# Mutational study of an antibody Fv against a Streptomyces IclR family regulator

The target was an IclR family transcriptional regulator from Streptomyces, possibly a single domain of the protein.

Target sequence: MGADHSQKDSTPTLIGSVQRALRLVEAMHAEGEATAKRLSRVTGIPLPTVYHLLRTLSHEGYVRREHGAFRLAEDLPLAS

Starting Fv: VH: QITLKESGPTLVKPTQTLTLTCTVSGFSLSSKEVHWIRQPPGKALEWLGVIYIFDRKDYNAAFMSRLTITKDNSKNQVVLTMNNMDPVDTATYYCARALSVGDPFAYWGQGTLVTVSS VL: DIQMTQSPSSLSASVGDRVTITCKASQDIDNDLAWYQQKPGKAPKLLIYDASNRHTGVPDRFSGSGYGTDFTFTISSLQPEDIATYFCQQDDNLPFTFGQGTKLEIK

Folding the sequences together gives this model.
């Protein structure tokens, strides 16, 4: 009687750009604010991609740029 | 109060492995990265590497074949391991942390002199 | 790697003098440059970041300027306690690199 079954599930499809955006959010939360270059180093995300993601997050009101650094917005756009 | 303190041996023989520990206080290793930097006597500082708040690390290419940086968040410790030490590796070794955004290194340990000698 | 070249290597000046130290980067680093003070047997102390911003608690006599490859650090009126080695560091690209330092002494 062996355990010959596989515990290997179908790996769920993950959307990489969402994962990277969340990693940027986590980094900004932990450090308070950071430049795009620092966020790129901390997360390992290429700098052009960091700028694209930060632009999207800023457009949606989740991130602000102040004095060359990025931070999470204090008033998140979660109201309807 | 933010502090960093290096500890480990002060004398190492050529070919041996150096292990240094940086003990931090006043901040969490889940919130801030820690860098290792060394200074050979009378020479410029050399950046060795960094361990980030996530599972990422970056090493100076000049040392990466012999350099490992690890951490234990629960012990507030960052560990530098450098293999195959040579007399040219004699230096004061520092751990350091940047201040906020954009700042290079605002917080430094006192440093520990490591001498590599036959 | 980005090389940082400081000038001069050593400098002797009188109390009250204006002191100027320069740093050149081997490639464009925007304003990603810091200046440090280091006294013998001590860790470096951050003075200036982003080329021109004084770190908290740093006296007004210390200033920096520059962009791109050419950077200047100035002590407007030298004080006795400013005897130290001063050096620059780029934080534009890894590996971070440092100038060789300028040893400042009082005449």
């Amino acid at each position: 009687m062996g355990a010959d079954h596989s515990q290997k599930d179908s790996t769920p499809t993950l959307i990489g750009s969402v994962q990277r955006a969340l990693r940027l959010v986590e980094a900004m939360h932990a450090e308070g604010e950071a430049t795009a270059k620092r966020l790129s180093r901390v997360t390992g995300i290429p700098l052009p991609t960091v700028y694209h993601l930060l632009r999207t997050l800023s457009h949606e009101g989740y991130v602000r740029r102040e004095h060359g650094a990025f931070r999470l917005a204090e008033d998140l756009p979660l109201a309807s | 109060q933010i502090t960093l303190k290096e500890s480990g041996p002060t004398l190492v023989k050529p070919t041996q492995t150096l292990t240094l520990t940086c003990t931090v206080s006043g901040f969490s290793l889940s919130s801030k990265e820690v860098h290792w930097i060394r200074q050979p006597p009378g020479k410029a500082l050399e950046w060795l590497g960094v361990i980030y708040i996530f599972d990422r690390k970056d090493y100076n290419a000049a040392f990466m074949s012999r350099l490992t940086i690890t951490k234990d968040n629960s012990k507030n410790q960052v560990v530098l391991t450098m293999n195959n030490m040579d007399p040219v590796d004699t230096a004061t070794y520092y751990c350091a942390r940047a201040l906020s955004v954009g700042d290079p290194f605002a917080y430094w340990g006192q440093g520990t002199l490591v001498t590599v000698s036959s | 790697d980005i090389q940082m070249t400081q000038s001069p290597s050593s400098l002797s000046a009188s109390v009250g003098d204006r002191v100027t130290i320069t740093c050149k980067a081997s490639q464009d680093i925007d304003n990603d440059l810091a200046w440090y003070q280091q006294k013998p047997g001590k860790a470096p102390k951050l003075l200036i970041y982003d080329a021109s911003n004084r770190h908290t608690g740093v006296p007004d006599r210390f200033s920096g300027s520059g962009y791109g490859t050419d950077f200047t650090f100035t002590i407007s009126s030298l004080q006795p306690e400013d005897i130290a080695t001063y050096f620059c560091q780029q934080d534009d690209n890894l590996p971070f690199t440092f100038g060789q330092g300028t040893k400042l002494e009082i005449k």

The site comprised two helical stretches and the loop between them. Initially, heavy Y52, I53 and F54 gathered around target V42, heavy E33 paired with target R38, and light D32 and D92 paired with target K37. Both chains contacted target R41.

Numbering runs sequentially along each chain and follows no antibody scheme. Antibody residues are marked heavy or light, and all others are the target's. Every structure and binding outcome came from prediction, and none was measured. Each trial was compared with the best design so far, called the reference.

## Trial 1: heavy S31L+Y52K+D103W, light N93Q

Compared with the reference, the Fv carrying these mutations showed a large loss of predicted affinity. Heavy Y52 had rested against R41 and V42, while the other three residues only grazed the target. No reliable pose emerged, so repulsion between the new lysine and R41 is only a possibility.

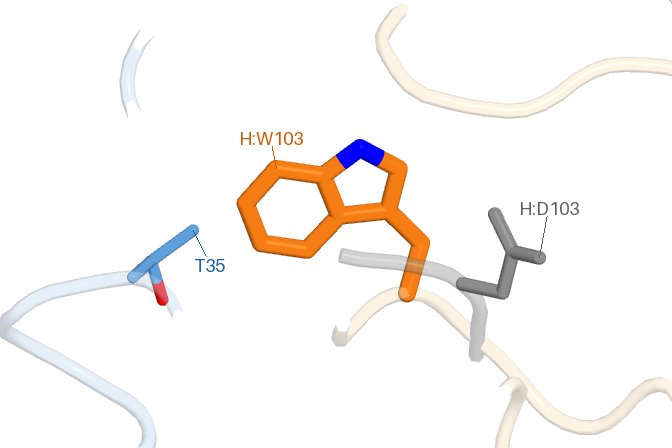
Heavy D103W near target T35, overlaid on the reference pose, with the old side chain gray, the new one orange and the target blue. These views use one predicted model apiece and draw its polar contacts as dashes; the text goes by what most predictions agree on, which may be fewer bonds.

## Trial 2: heavy D58T+V101I, light D30L

Modelled binding moved sharply downward after these mutations. Only heavy V101 had made a substantial contact, against target E33. The variant could not be placed with confidence, and the earlier contacts did not explain so large a loss.

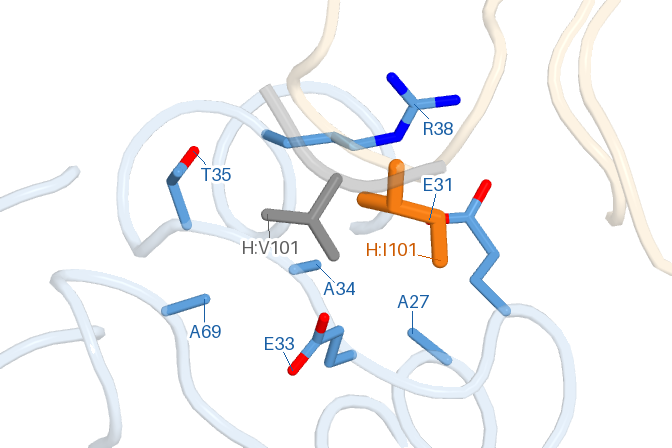
Heavy V101I overlaid on the reference pose near target E31, E33 and R38.

## Trial 3: heavy E33Y+D103S, light D91L+D92L

This variant was predicted to bind far more loosely. It lacked four carboxylates, including those linking heavy E33 to R38 and light D92 to K37. Its pose was uncertain, but this basic helix plausibly needed acidic partners.

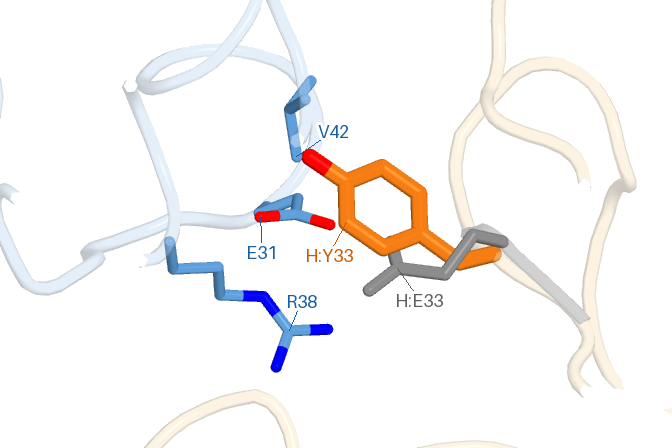
Heavy E33Y overlaid on the reference pose near target E31, R38 and V42.

## Trial 4: heavy I53M+V101G+G102T

According to the model, these mutations likely enhanced binding greatly, and the variant became the reference. Heavy I53 had touched only V42, whereas the longer, flexible methionine also reached E26, A27 and A30, spanning both helices. Heavy G101 exchanged the valine's packing against target E33 for a backbone hydrogen bond to E31, perhaps because glycine let the loop bend more freely. Heavy T102 brushed E31 and R38, and heavy F54 gained contact with T43. No single mutation could be credited.

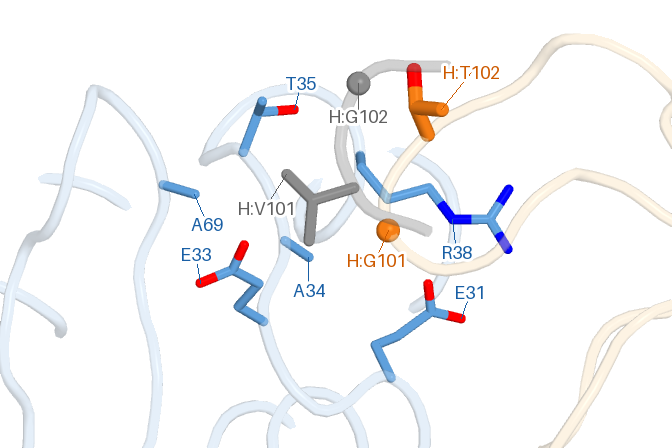
Heavy V101G+G102T beside target E31, E33, T35 and R38.

## Trial 5: heavy E33D+A98S, light N93E

With these mutations in place, the target was predicted to be engaged better, and all three were carried forward. The shorter heavy D33 kept the salt bridge to R38, though it remained near the like-charged E31. Heavy S98 added a hydrogen bond to R38, which alanine's methyl group could not offer. Light E93, like the asparagine before it, only skimmed R41, but its charge may have suited that basic surface.

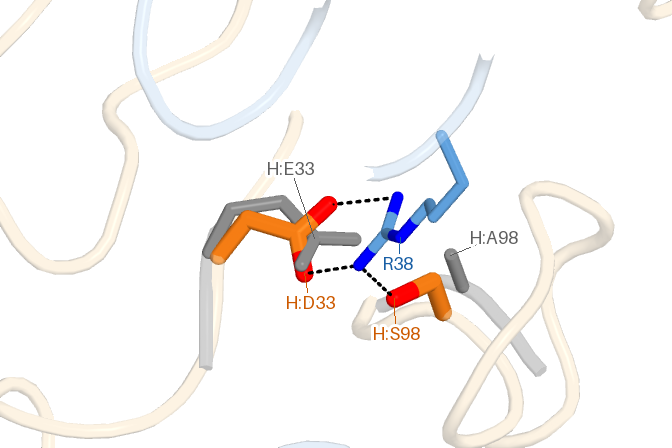
Heavy E33D+A98S beside target R38.

## Trial 6: heavy F54R+R56K+D103F

This combination gave a large predicted affinity loss. Heavy F54 had lain across R23, E26, A27, V42 and T43. Arginine paired with E26 but surrendered most of that packing and brought positive charge close to R23. Heavy F103 offered only packing where aspartate had formed salt bridges with R38 and R41. Heavy K56 still bonded to the R41 backbone but lost T43.

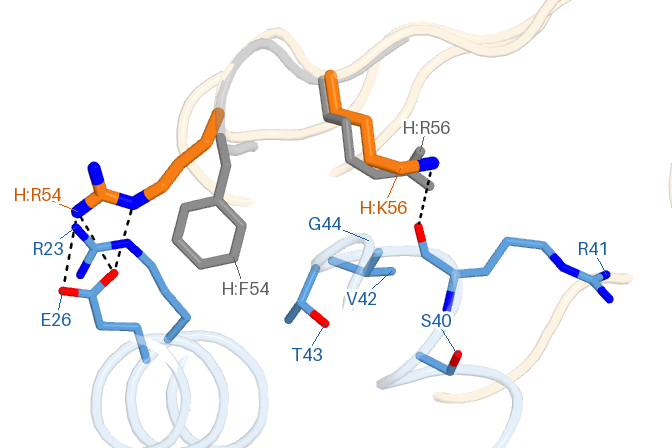
Heavy F54R+R56K beside target R23, E26, R41 and G44.

## Trial 7: heavy S31M+M53K+R56Q

Relative to the reference, this Fv showed much lower computed affinity. Heavy M31 gained packing against A30, and heavy K53 paired with E26 but no longer reached A27. Heavy Q56 bonded to the R41 and V42 backbone while giving up T43 and G44, and heavy F54 slipped off V42. The added polar contacts apparently did not repay the lost packing.

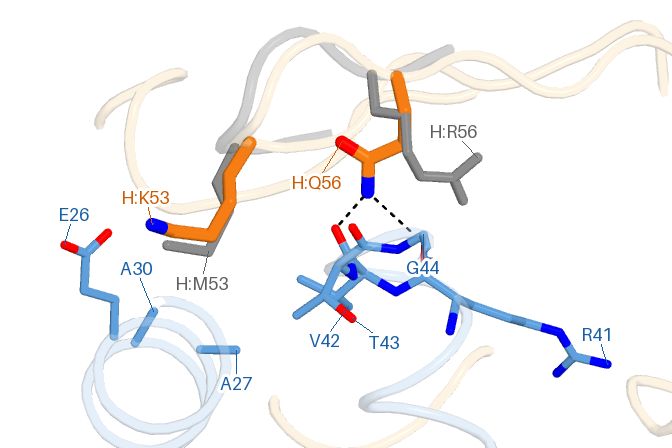
Heavy M53K+R56Q beside target E26, A30, R41 and V42.

## Trial 8: heavy S31G+D33R+F54R+D103N

Predicted binding fell steeply after these mutations. They removed both acidic partners of R38 and the broadly packed heavy F54 ring. No dependable pose was obtained, although two new arginines facing a basic site would be expected to cause repulsion.

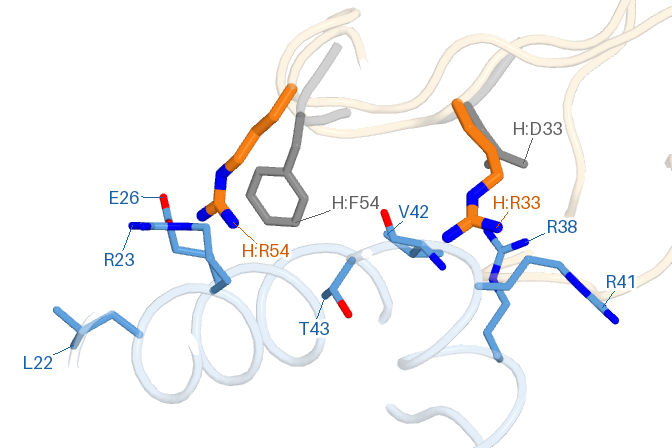
Heavy D33R+F54R overlaid on the reference pose near target R23, E26, R38 and R41.

## Trial 9: heavy S98R+S100R, light D32E

This variant was modelled as binding much more loosely. Heavy R98 replaced a hydrogen bond to R38 with a nearby like charge, and heavy D103 lost both salt bridges. Heavy R100 found no lasting partner, while light E32 preserved the link to K37. Disruption around R38 and R41 seemed the likeliest cause.

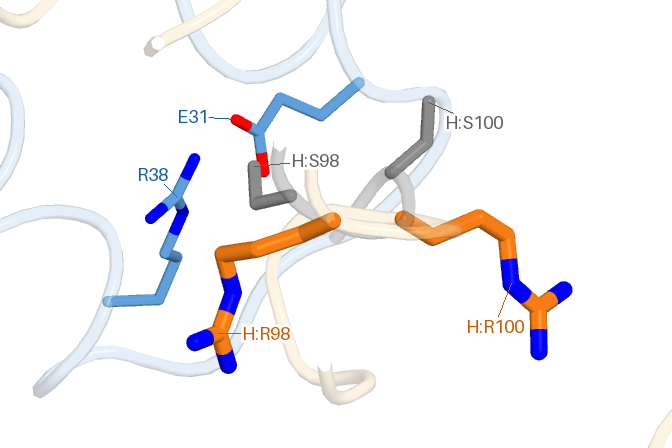
Heavy S98R+S100R near target E31 and R38.

## Trial 10: heavy D33E+L99G+G101V, light E93N

The model indicated that these mutations likely diminished binding greatly. Heavy V101 lay against target E33 and A34, and its backbone bonded to R38 instead of E31. Heavy E33 still paired with R38, but heavy D103 no longer did, and heavy K32 lost its bond to the A30 backbone. Heavy 99 and light 93 remained peripheral. The losses at unmutated residues suggested that the loops had shifted.

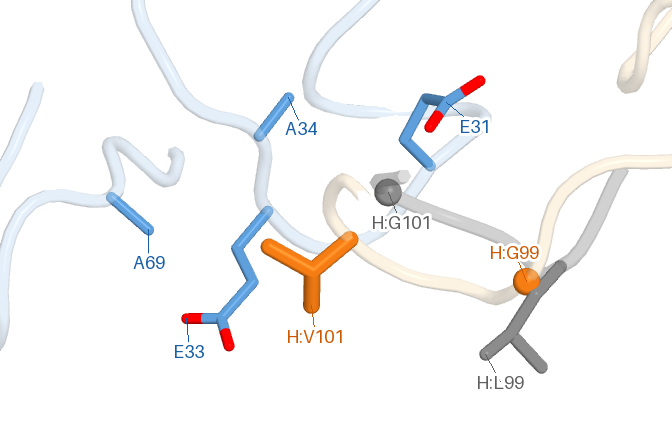
Heavy L99G+G101V near target E31, E33 and A34.

## Trial 11: heavy M53I+R56T+G101K+T102K

With these mutations, predicted engagement was far worse than in the reference. Heavy I53 retreated to V42 alone, and heavy T56 bonded to the V42 backbone without reaching T43 or G44. Heavy K101 traded the E31 bond for a salt bridge to target E33, while heavy K102 made no stable contact. Heavy S98 also released R38. One new ion pair seemingly could not offset these losses.

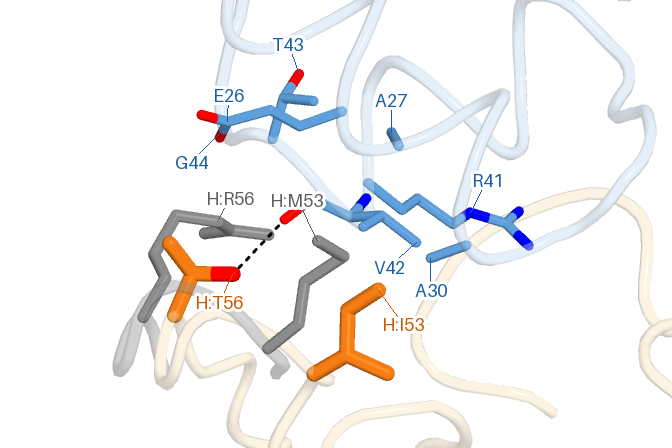
Heavy M53I+R56T near target E26, A30, R41 and V42.

## Trial 12: heavy Y52V+F54K, light D92W

The predicted result was a large loss of affinity. The mutations removed both aromatic rings covering V42 and one carboxylate paired with K37. Without a trustworthy pose, any of these changes remained a plausible cause.

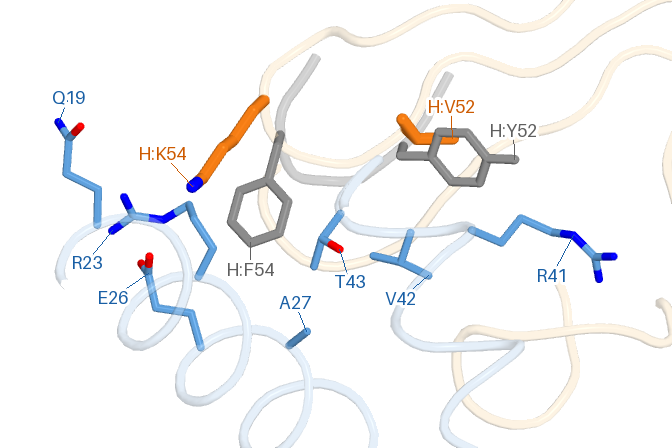
Heavy Y52V+F54K overlaid on the reference pose near target R23, R41 and V42.

## Trial 13: heavy D33E+Y52V+R56L, light D92Q

Against the reference, this Fv showed a steep drop in predicted affinity. Its placement was unresolved. On chemical grounds, heavy V52 would cover less of R41 and V42, the heavy L56 side chain could not bond to the R41 backbone, and light Q92 could not form a salt bridge with K37. Heavy E33 conserved the charge facing R38.

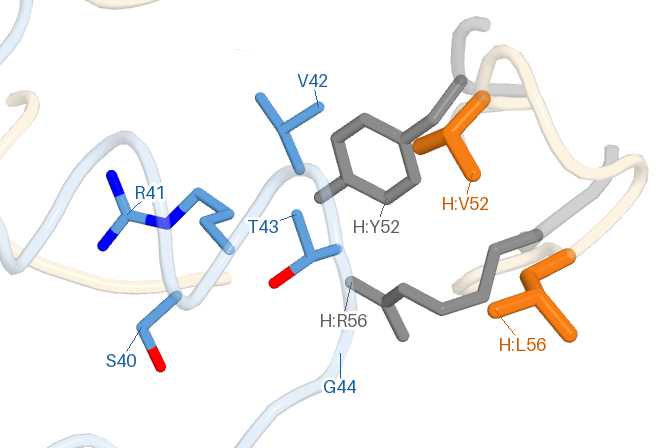
Heavy Y52V+R56L overlaid on the reference pose near target R41, V42 and G44.

## Trial 14: heavy S30R+K57T+L99K+F105L

Modelled binding moved upward after these mutations, and the variant became the reference. None of the four positions contacted the target consistently, before or after. Heavy S31 settled against A30, and light F96 lost its packing with R41. These contacts did not explain the gain, which may have been indirect.

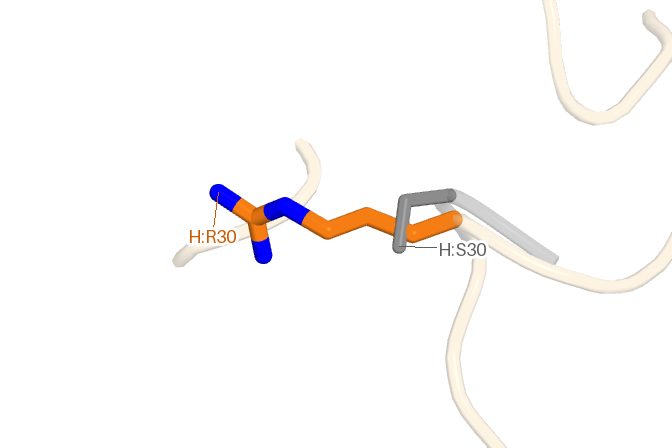
Heavy S30R, with no target residue near enough to be drawn.

## Trial 15: heavy D33W+S100N, light L94G

This variant was predicted to hold the target far more loosely. Heavy W33 packed against A30 and V42 and bonded to E31, but sacrificed the R38 salt bridge. Its bulk may also have displaced its neighbours, since heavy M53 lost A30 and heavy F54 lost A27. The other two mutations removed only glancing contacts.

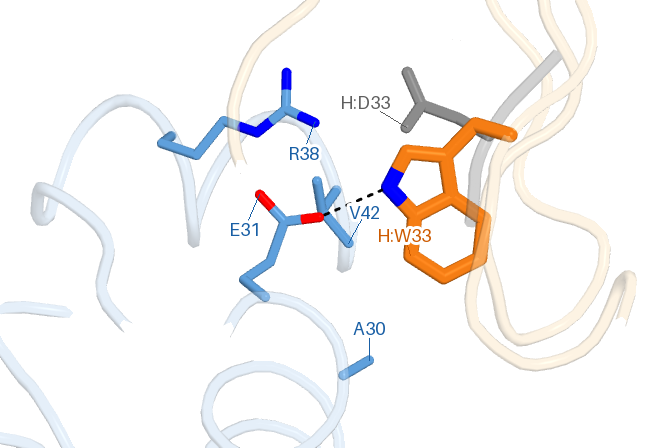
Heavy D33W beside target A30, E31, R38 and V42.

## Trial 16: heavy K32V+F54I+S100N, light D92T

By the model's account, these mutations likely weakened binding severely. Heavy V32 lost the bond to the A30 backbone, heavy I54 covered only E26 and V42, and light T92 kept R41 but released K37. Heavy N100 made no lasting contact. New bonds from heavy Y52 and heavy R56 to the target backbone apparently did not compensate.

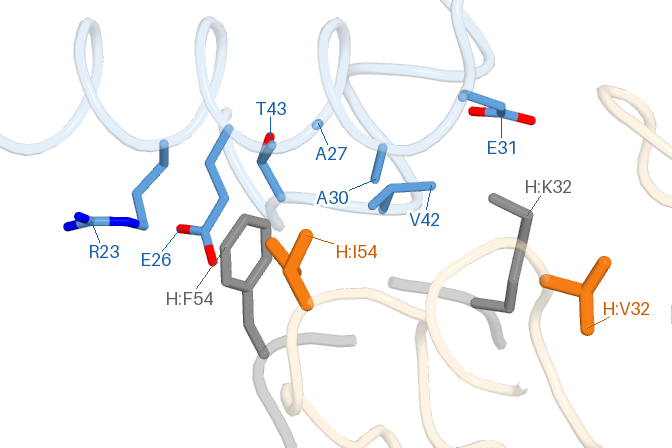
Heavy K32V+F54I near target R23, E26, A30 and V42.

## Trial 17: heavy G101V+T102G+D103E

With these mutations in place, computed engagement was much poorer. Heavy E103 retained both salt bridges, but heavy V101 and heavy G102 lacked the earlier backbone bonds to E31 and R38, respectively. The valine again leaned on target E33, and heavy K32 switched from the A30 backbone to a salt bridge with E31. Loop geometry thus appeared to matter even when charge was conserved.

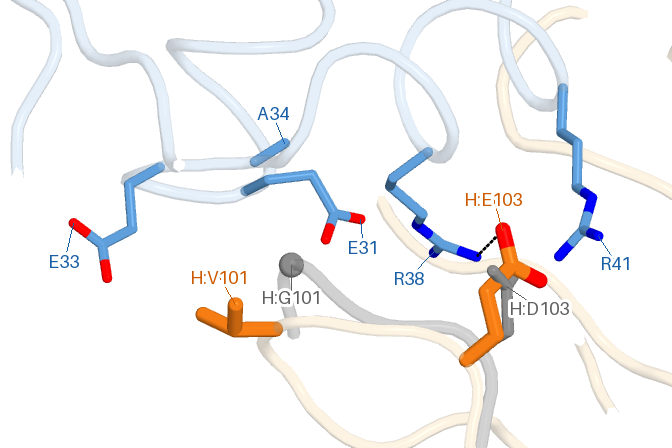
Heavy G101V+D103E beside target E31, E33, R38 and R41.

## The resulting design and the target's preferences

The best design was that of trial 14, predicted to bind far better than the starting Fv. It carried heavy S30R+E33D+I53M+K57T+A98S+L99K+V101G+G102T+F105L and light N93E, and its interface was modelled with confidence.

Final Fv: VH: QITLKESGPTLVKPTQTLTLTCTVSGFSLRSKDVHWIRQPPGKALEWLGVIYMFDRTDYNAAFMSRLTITKDNSKNQVVLTMNNMDPVDTATYYCARSKSGTDPLAYWGQGTLVTVSS VL: DIQMTQSPSSLSASVGDRVTITCKASQDIDNDLAWYQQKPGKAPKLLIYDASNRHTGVPDRFSGSGYGTDFTFTISSLQPEDIATYFCQQDDELPFTFGQGTKLEIK

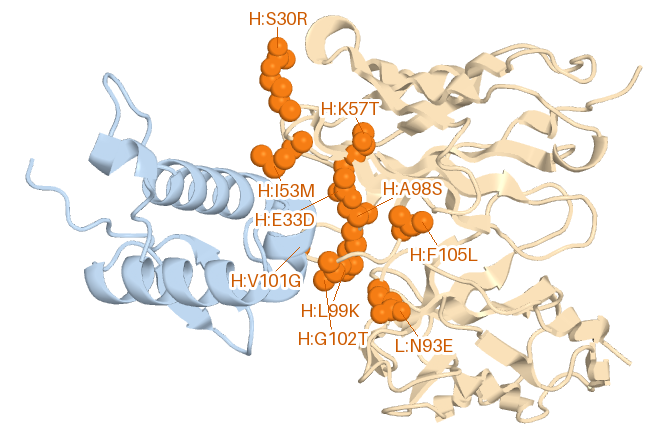
The final complex, with the target pale blue, the Fv pale orange and side chains that differ from the start as orange spheres.

Because mutations were always combined, preferences at single positions remain inferences. The predictions favored acidic and small polar side chains around the target's basic helix. Heavy D33, S98 and D103 surrounded target R38, light D32 and D92 paired with target K37, and heavy D103 and the light D91 and D92 backbone held target R41. Around target V42, they favored broad packing from aromatic heavy Y52 and heavy F54 and flexible heavy M53. Long hydrogen bond donors at heavy K32 and heavy R56 reached the target backbone, while heavy G101 and heavy T102 offered their own backbone to E31 and R38.

The predictions disfavored combinations that removed these acids, placed positive charge beside R38, replaced the two aromatic rings or enlarged heavy G101, even when a new salt bridge formed in exchange.